Client: The target is a KTSC domain-containing protein: MPDIQSIERIISIEFSDIVEGTEIVHNKLRIFLKENSFVDIWFSEKIKGRYAYHWDRRNIDDKFYRYDNIPHKKWRSIKTYPHHFHNGSSRKEDTKESDISNDIAGVRRFFSFIKKKIEID

The starting antibody Fv is: VH: QVQLVQSGAEVKKPGASVKVSCKASGYTFENYPINWVRQAPGQGLEWMGWISTNKNKPNYAQKVQGRVTMTADTSTSTAYMDLRSLRSDDTAVYYCARLTFRNKIWGMDVWGQGTTVTVSS VL: DIVMTQTPLSLSVTPGQPASISCKSSQSLLKGGGDDFLYWYLQKPGQPPQLLIYKASNRASGVPDRFSGSGSGTDFTLKISRVEAEDVGIYYCMQMSVEQDTFGQGTKVEIK

Folding the sequences together gives this model.
């Protein structure tokens, strides 16, 4: 499992075009984006392989994008369960199949998605 | 006051080991990586690696890999650098330094006072 | 490893006169966001290093405005507009654009 300080360095350097700064509180890495949104990266210390990546744009377009593998009864029918993608807003949430892993490569794919989304907008 | 206070000077023989400590105060130790940098007499600075203090996970410079162990103890807010199989060319002042990515600063913003290690027969 | 080359290695300056230090990297330090991951540190006599400039051109907190950094890619410059006695020491450039950080050899600045 990647450590959040290693992720902090890698993402801040490789995605410096969209990253403004970072903060670590306990076992959560927050990455502030230049557009004034943020990403939270979390890996469980207690449950091996448990993770969450959350891009929060709600202050910009009322949307968020989340990849995690946290088990929940509501998502049991998804083929990648417990791995799933959340696309939502302050008013509703959709859940889809996830192709994002819980390693450095997965975090890079998440940030590549973010970068492409920001560029299209 | 943000401080890094290092252990005292050491005199060692070739083949021995040395363990330098770096105690942090005035901030949350596990939120910032610690770098180790050494300086041989009359020479420039040489980066030795850094430790992820949150996960106790080191990242070593290639030139010292195999002989160095870096650790972090969050319960005492102390980072350690253990250098084994000492040679005369390991004689140097060893510095610890906090790495920050906060407030858009990406650098070693706080340094310990240095620990002189002398390796002589 | 990225090799960092500083010139000159020693500089003797009359008080109040400008000083200029060059740092060249063997590979570009520029990233996609327009940031160069190039840093300047000052080590005053008998002291640990202190951060002067981060990301090529940004002064660290408390650093006087007589210090300025410039350059991009592989060529970087630190300038001191008017050298003062407290500026004596060894200046190091450093890169952290890759996983293996490296320092330049250092430039000793002294007053003549």
């Amino acid at each position: 499992m990647p450590d959040i300080q290693s992720i902090e360095r890698i993402i801040s350097i490789e995605f410096s075009d969209i990253v403004e700064g970072t903060e670590i509180v306990h076992n959560k890495l927050r990455i502030f984006l230049k557009e004034n949104s943020f990403v939270d990266i979390w890996f469980s210390e207690k449950i091996k392989g448990r993770y969450a990546y959350h891009w929060d744009r709600r202050n910009i377009d009322d949307k968020f994008y989340r990849y995690d593998n946290i088990p929940h009864k509501k998502w049991r029918s998804i083929k990648t369960y417990p791995h799933h993608f959340h696309n939502g807003s302050s008013r509703k949430e959709d859940t889809k199949e996830s192709d994002i892993s819980n390693d450095i490569a997965g975090v890079r794919r998440f940030f590549s998605f973010i970068k492409k989304k920001i560029e299209i907008d | 006051q943000v401080q890094l206070v290092q252990s005292g000077a050491e005199v060692k023989k070739p083949g021995a080991s040395v363990k330098v400590s770096c105690k942090a105060s005035g901030y949350t130790f596990e939120n910032y990586p610690i770098n180790w940098v050494r300086q041989a007499p009359g020479q420039g600075l040489e980066w030795m690696g850094w430790i992820s203090t949150n996960k106790n996970k080191p990242n070593y410079a290639q030139k010292v890999q195999g002989r160095v162990t870096m650790t972090a103890d969050t319960s005492t807010s102390t980072a350690y650098m253990d250098l084994r199989s000492l040679r005369s060319d390991d004689t140097a002042v060893y510095y610890c330094a906090r790495l920050t990515f906060r407030n858009k600063i990406w650098g070693m913003d706080v340094w310990g006072q240095g620990t002189t290690v002398t390796v002589s027969s | 490893d990225i090799v960092m080359t500083q010139t000159p290695l020693s500089l003797s300056v009359t008080p109040g006169q400008p000083a200029s230090i060059s740092c060249k990297s063997s590979q570009s330090l520029l990233k996609g966001g327009g940031d160069d991951f190039l840093y300047w540190y000052l080590q005053k006599p008998g002291q640990p290093p202190q951060l002067l400039i981060y990301k090529a051109s940004n002064r660290a907190s408390g650093v006087p405005d007589r210090f300025s950094g410039s350059g991009s890619g592989t060529d970087f410059t630190l300038k001191i507009s008017r050298v003062e006695a407290e500026d004596v020491g060894i200046y190091y450039c450093m890169q952290m654009s890759v996983e293996q950080d490296t320092f330049g050899q250092g430039t000793k600045v002294e007053i003549k």

Consultant: All the structures and binding outcomes here are computer predictions, not measurements.

Client: Numbering sequentially along each chain, the first trial changes heavy threonine 53 to serine, heavy phenylalanine 101 to leucine and light phenylalanine 37 to glutamate. What happens?

Consultant: Heavy Thr53 hydrogen-bonds to target Gln5, heavy Phe101 lies against target Glu8, Arg9 and Ser12, and light Phe37 covers target Ile13 and Ser16. The combination ranks far worse, so the start remains the working design. No reliable bound arrangement emerges. Lost aromatic packing along the target helix may contribute, but no single replacement can be blamed.

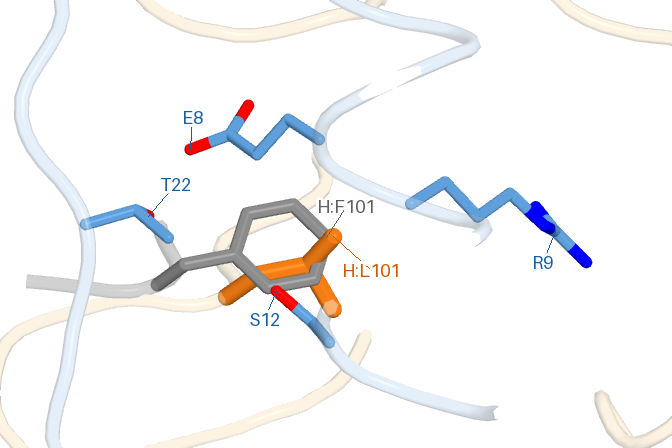
Heavy phenylalanine 101 to leucine near target Glu8, Arg9 and Ser12, with the old side chain gray, the new one orange and target residues blue. The close-ups each come from a single predicted structure, whose polar contacts are dashed; some don't hold up in repeat predictions, and the text doesn't count them.

Client: What about heavy proline 33 to tyrosine?

Consultant: This CDR-H1 proline rests against target Gln5. Computed binding goes down sharply, and the proline stays. The complex is too uncertain to assign contacts, though a bulky tyrosine may not fit where the compact proline meets the helix.

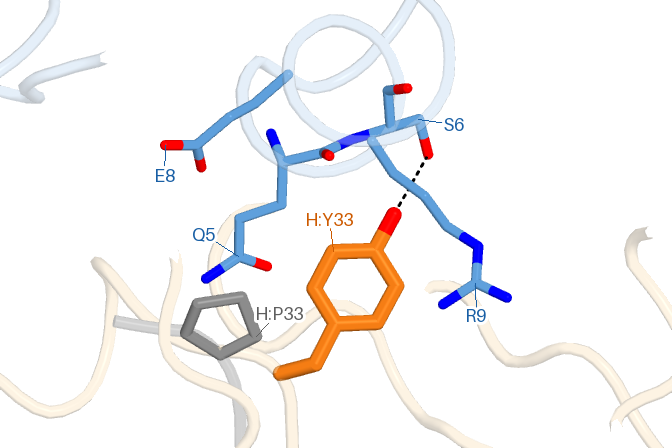
Heavy proline 33 to tyrosine, with target Gln5, Ser6, Glu8 and Arg9.

Client: And heavy arginine 102 to aspartate?

Consultant: The arginine, in CDR-H3, forms a salt bridge with target Glu8 and lies against target Glu23. The variant is predicted to bind more weakly and is set aside. Its placement is unclear, but those acidic neighbors would plausibly repel an aspartate.

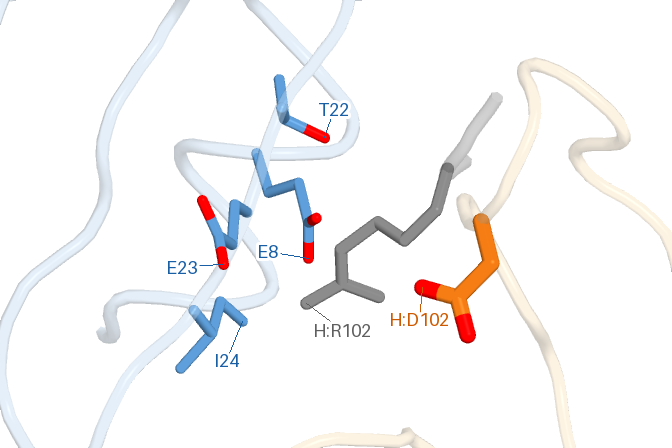
Heavy arginine 102 to aspartate, near target Glu8 and Glu23.

Client: Suppose the heavy chain changes serine 52 to asparagine, lysine 57 to asparagine and lysine 104 to leucine?

Consultant: Heavy Ser52 hydrogen-bonds to target Asp3 and touches target Gln5, while heavy Lys57 and Lys104 form salt bridges with target Asp3 and Glu20, respectively. Together the replacements are predicted to be very damaging, and none is kept. Without a dependable structure, this trial cannot separate lost charge pairing from crowding at heavy position 52.

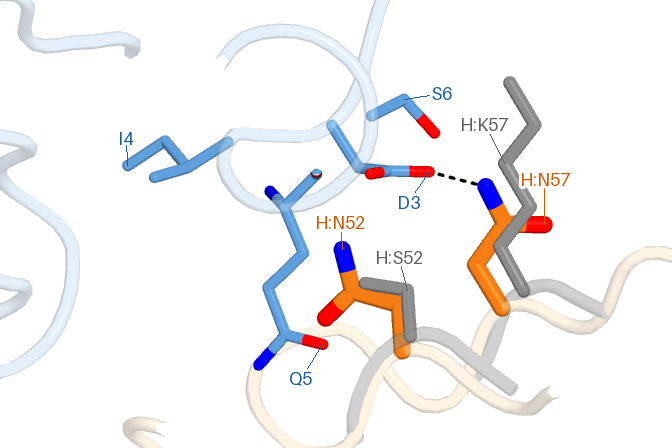
Heavy serine 52 to asparagine and lysine 57 to asparagine, beside target Asp3 through Ser6.

Client: How does heavy asparagine 103 to proline fare?

Consultant: The asparagine, also in CDR-H3, has no lasting contact with the target. Predicted affinity rises, and the proline enters the working design. It nestles against target Glu20, Gly21 and Phe32, all in strands, while heavy Trp106 gains packing against target Glu20 and a hydrogen bond to its backbone. Heavy Arg102 moves its salt bridge from target Glu8 to Glu23, and heavy Lys104 loses its bridge to target Glu20. Proline probably supplies a nonpolar surface while restraining the loop in a shape that suits these strands.

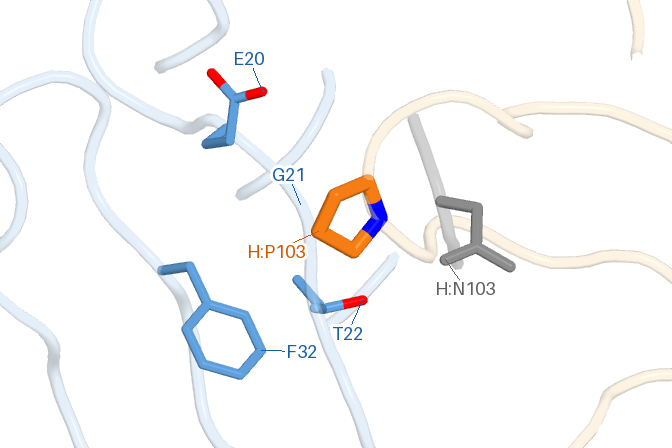
Heavy asparagine 103 to proline, with target Glu20, Gly21, Thr22 and Phe32.

Client: What does heavy tyrosine 32 to glutamine do?

Consultant: That CDR-H1 tyrosine only grazes target Gln5. The replacement is predicted to be tolerated, with no clear gain, so it is not adopted. Glutamine makes similarly faint contact, suggesting that the ring contributes little to the interface.

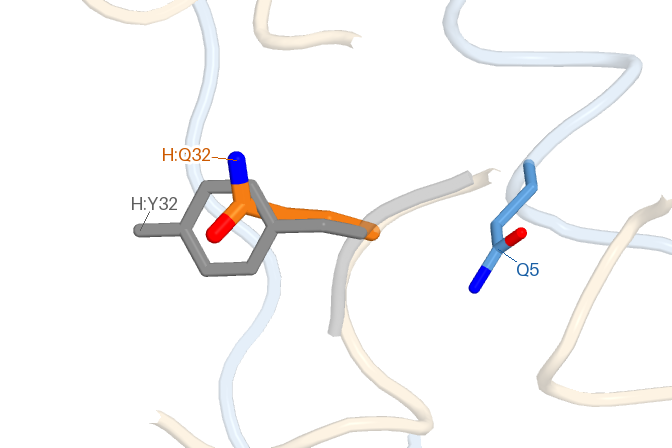
Heavy tyrosine 32 to glutamine, beside target Gln5.

Client: And heavy serine 52 to isoleucine?

Consultant: This is the CDR-H2 serine that hydrogen-bonds to target Asp3. Predicted affinity falls steeply, and serine is retained. The variant cannot be placed with confidence. Isoleucine lacks the hydroxyl and adds branched bulk, either of which could matter at a close polar contact.

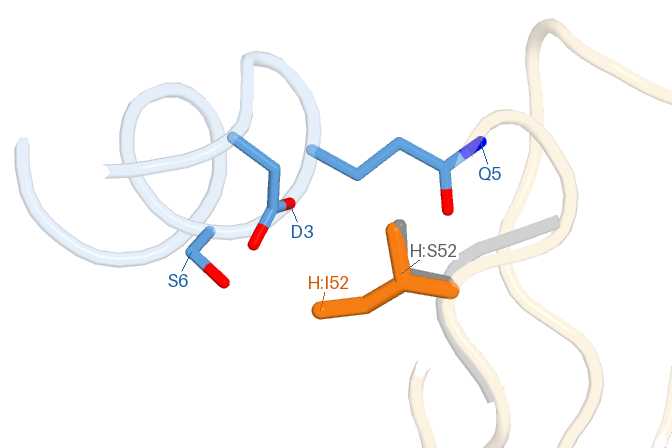
Heavy serine 52 to isoleucine, with target Asp3, Gln5 and Ser6.

Client: What about heavy lysine 57 to asparagine on its own?

Consultant: In the working design, this CDR-H2 lysine now just brushes target Asp3. Computed binding is essentially unchanged, so lysine stays. Asparagine hydrogen-bonds to the same aspartate, and a positive charge here appears dispensable, at least in this background.

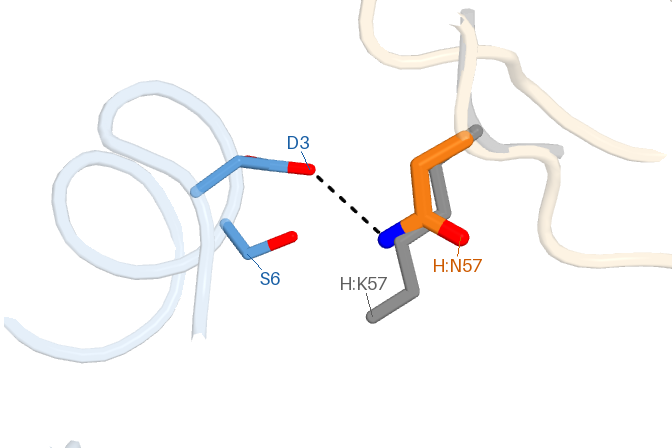
Heavy lysine 57 to asparagine, near target Asp3 and Ser6.

Client: In the same loop, how about heavy lysine 55 to serine?

Consultant: The lysine leans against target Asp3 without forming a salt bridge. The variant is predicted to bind more tightly and becomes the working design. Serine keeps that contact and adds a hydrogen bond to the aspartate. A short hydroxyl side chain may meet the carboxylate more readily than a long, flexible lysine, despite the lysine's complementary charge.

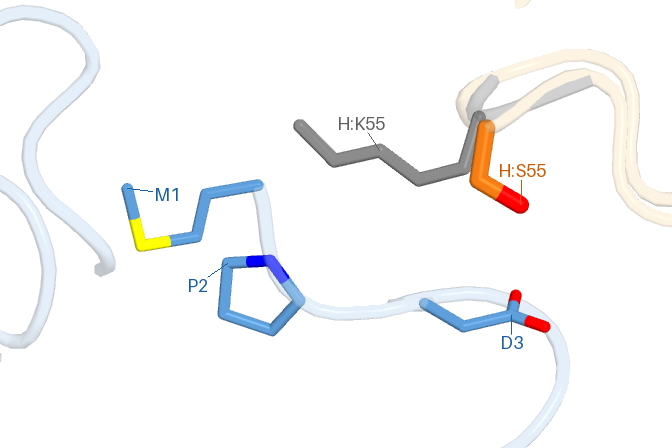
Heavy lysine 55 to serine, with target Met1, Pro2 and Asp3.

Client: The next trial combines heavy isoleucine 105 to glutamate, light lysine 31 to histidine and light methionine 96 to leucine. What follows?

Consultant: Heavy Ile105 has no regular target partner. Light Lys31 touches target Ile13 and hydrogen-bonds through its backbone to target Ser16, while the backbone of light Met96 bonds to target Arg9. Computed binding goes up, and all three replacements are carried forward.

Heavy Glu105 still makes no stable contact, and light His31 keeps the lysine's interactions. Light Leu96 now packs against target Arg9 and Ile13. Target Arg9 also gains contact with heavy Trp50 and a hydrogen bond to the backbone of light Ser97, and light Val98 reaches target Ile10. A closer nonpolar fit along the helix is a plausible explanation, although no replacement can be credited individually.

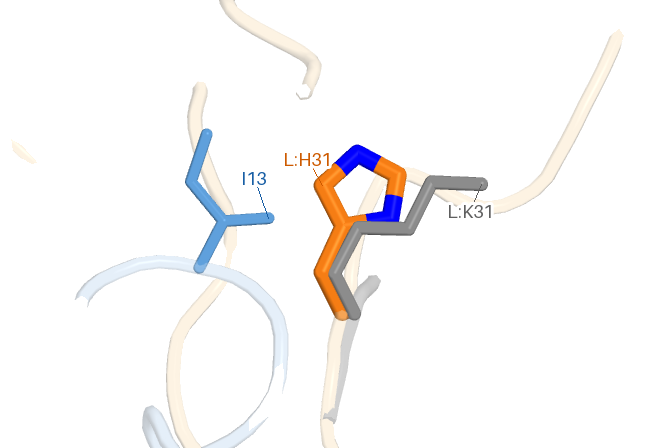
Light lysine 31 to histidine, beside target Ile13.

Client: What happens with light serine 97 to aspartate?

Consultant: This CDR-L3 serine uses its backbone to hold target Arg9. The variant ranks about the same, leaving the working design unchanged. Aspartate preserves that bond, which may be why the side chain swap matters little. Light Gln100 gains a backbone hydrogen bond to target Arg9, while light Gly34 loses its own to target Ser16.

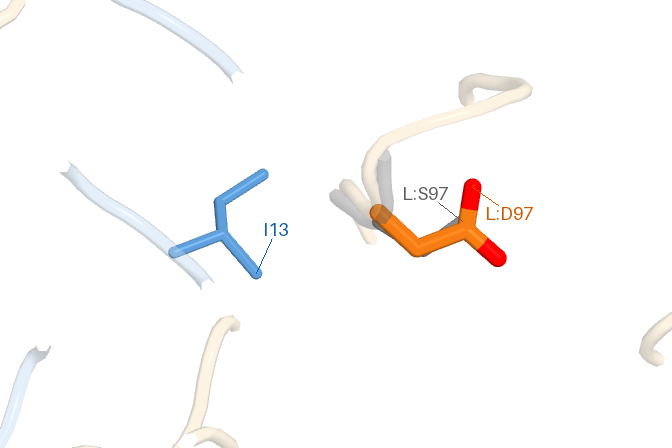
Light serine 97 to aspartate, shown with target Ile13.

Client: And light phenylalanine 37 to glycine?

Consultant: The ring, in CDR-L1, sits against target Ile13 and Ser16. Predicted affinity holds roughly level, and phenylalanine stays. Glycine makes no sustained contact, and light Gly34 and Asp35 lose interactions with target Ser16, as does heavy Asn31 with target His26. However, heavy Trp106 reaches target Val19, light Val98 meets target Glu14, and the backbone of light Gly32 bonds to target Lys115. These adjustments may compensate for the missing ring.

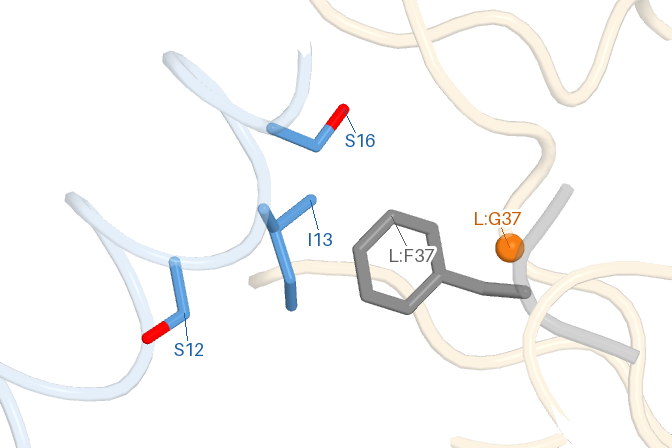
Light phenylalanine 37 to glycine, with target Ser12, Ile13 and Ser16.

Client: What if the light chain changes glycine 32 to glutamate, glycine 33 to asparagine and serine 97 to lysine?

Consultant: Both glycines skim target Ser16 and Asp17, and light Gly32 also approaches target Ile13, Glu14 and Lys115. Light Ser97 has its backbone bond to target Arg9. This combination is predicted to bind far more weakly and is dropped.

Light Asn33 hydrogen-bonds to target Ser16 and the backbone of target Ile13 and Glu14, and touches target Asp17, but light Glu32 and Lys97 find no steady partners. Heavy Trp50 loses its packing against target Arg9, as do heavy Ser55 and Lys57 against target Asp3. Local gains may come at the expense of the wider fit, though which replacement is responsible is unresolved.

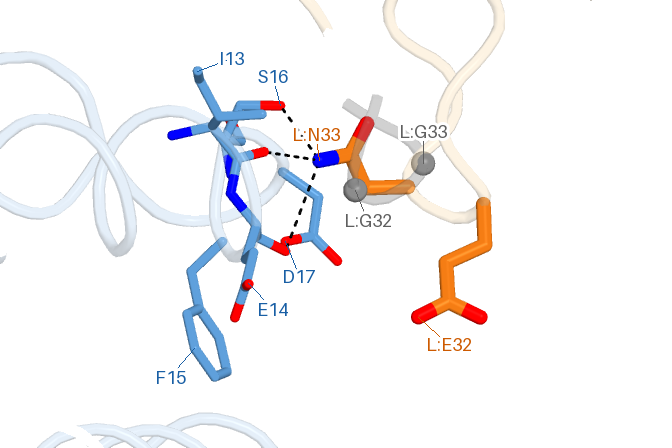
Light glycine 32 to glutamate and glycine 33 to asparagine, beside target Ile13 through Asp17.

Client: How does heavy serine 52 to asparagine do alone?

Consultant: The serine still hydrogen-bonds to target Asp3. The replacement ranks worse and is not kept. Asparagine maintains that bond and touches target Gln5, but heavy Ser55 loses its hold on target Asp3 and heavy Trp50 parts from target Ser6. Taken with the isoleucine result, this suggests there is little room for a larger side chain, even a polar one.

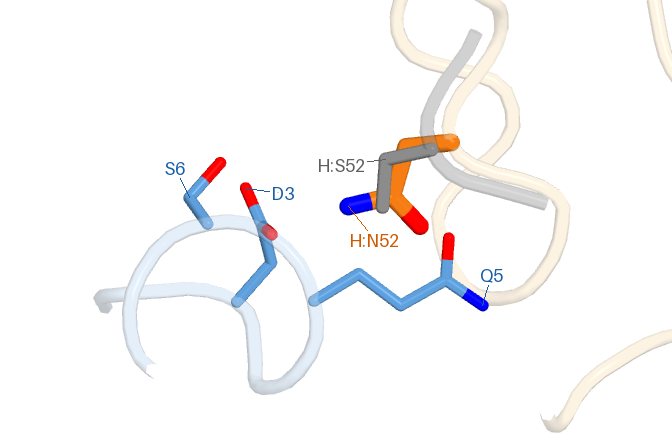
Heavy serine 52 to asparagine, with target Asp3, Gln5 and Ser6.

Client: And light aspartate 101 to isoleucine?

Consultant: This CDR-L3 aspartate forms a salt bridge with target Arg9. The replacement is predicted to be severely damaging, so aspartate stays. Isoleucine hardly reaches the arginine, and heavy Trp50 loses contact with it too. Heavy Trp106 no longer packs against target Glu20, and light Gly34 loses its bond to target Ser16. The arginine probably needs a countercharge to settle into the interface.

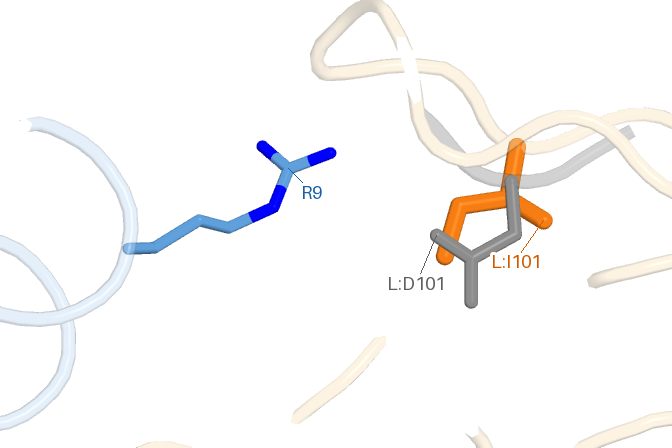
Light aspartate 101 to isoleucine, beside target Arg9.

Client: Which design ranks best overall?

Consultant: The one carrying heavy Ser55, Pro103 and Glu105 with light His31 and Leu96. It ranks far better than the start, and its interface is confidently predicted. Its sequence is: VH: QVQLVQSGAEVKKPGASVKVSCKASGYTFENYPINWVRQAPGQGLEWMGWISTNSNKPNYAQKVQGRVTMTADTSTSTAYMDLRSLRSDDTAVYYCARLTFRPKEWGMDVWGQGTTVTVSS VL: DIVMTQTPLSLSVTPGQPASISCKSSQSLLHGGGDDFLYWYLQKPGQPPQLLIYKASNRASGVPDRFSGSGSGTDFTLKISRVEAEDVGIYYCMQLSVEQDTFGQGTKVEIK

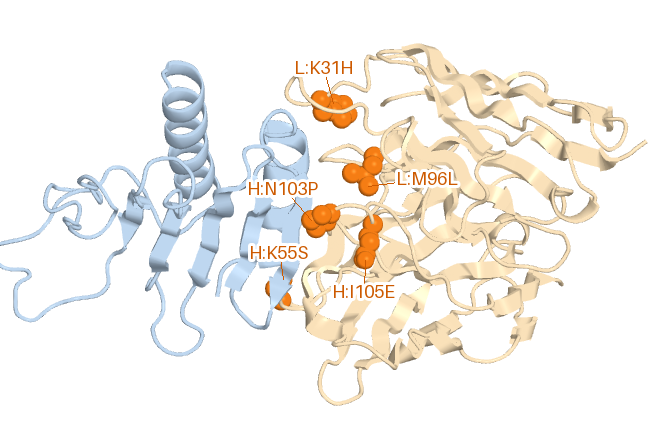
The whole final complex, with the target pale blue, the binder pale orange and side chains that differ from the start as orange spheres.

Client: So what does this target want from a binder?

Consultant: The predictions favor an acidic partner for target Arg9 at light position 101, with nonpolar side chains along the same helix. In the best design these include heavy Trp50 and Phe101 and light Leu96 and Val98, though their separate contributions are untested. Against the target strands, the predictions favor proline at heavy 103, supported by heavy Trp106, and arginine at heavy 102 near the target's glutamates. Around target Asp3 and Gln5 they favor compact residues: hydrogen-bonding serines at heavy 52 and 55, and proline at heavy 33.

Heavy 32 and 57 and light 37 and 97 each tolerate the replacement tried there alone. The predictions argue against bulk at heavy 33 or 52, a negative charge at heavy 102 and a nonpolar residue at light 101. They also suggest caution with new CDR-L1 contacts that come at the cost of packing around target Asp3 and Arg9.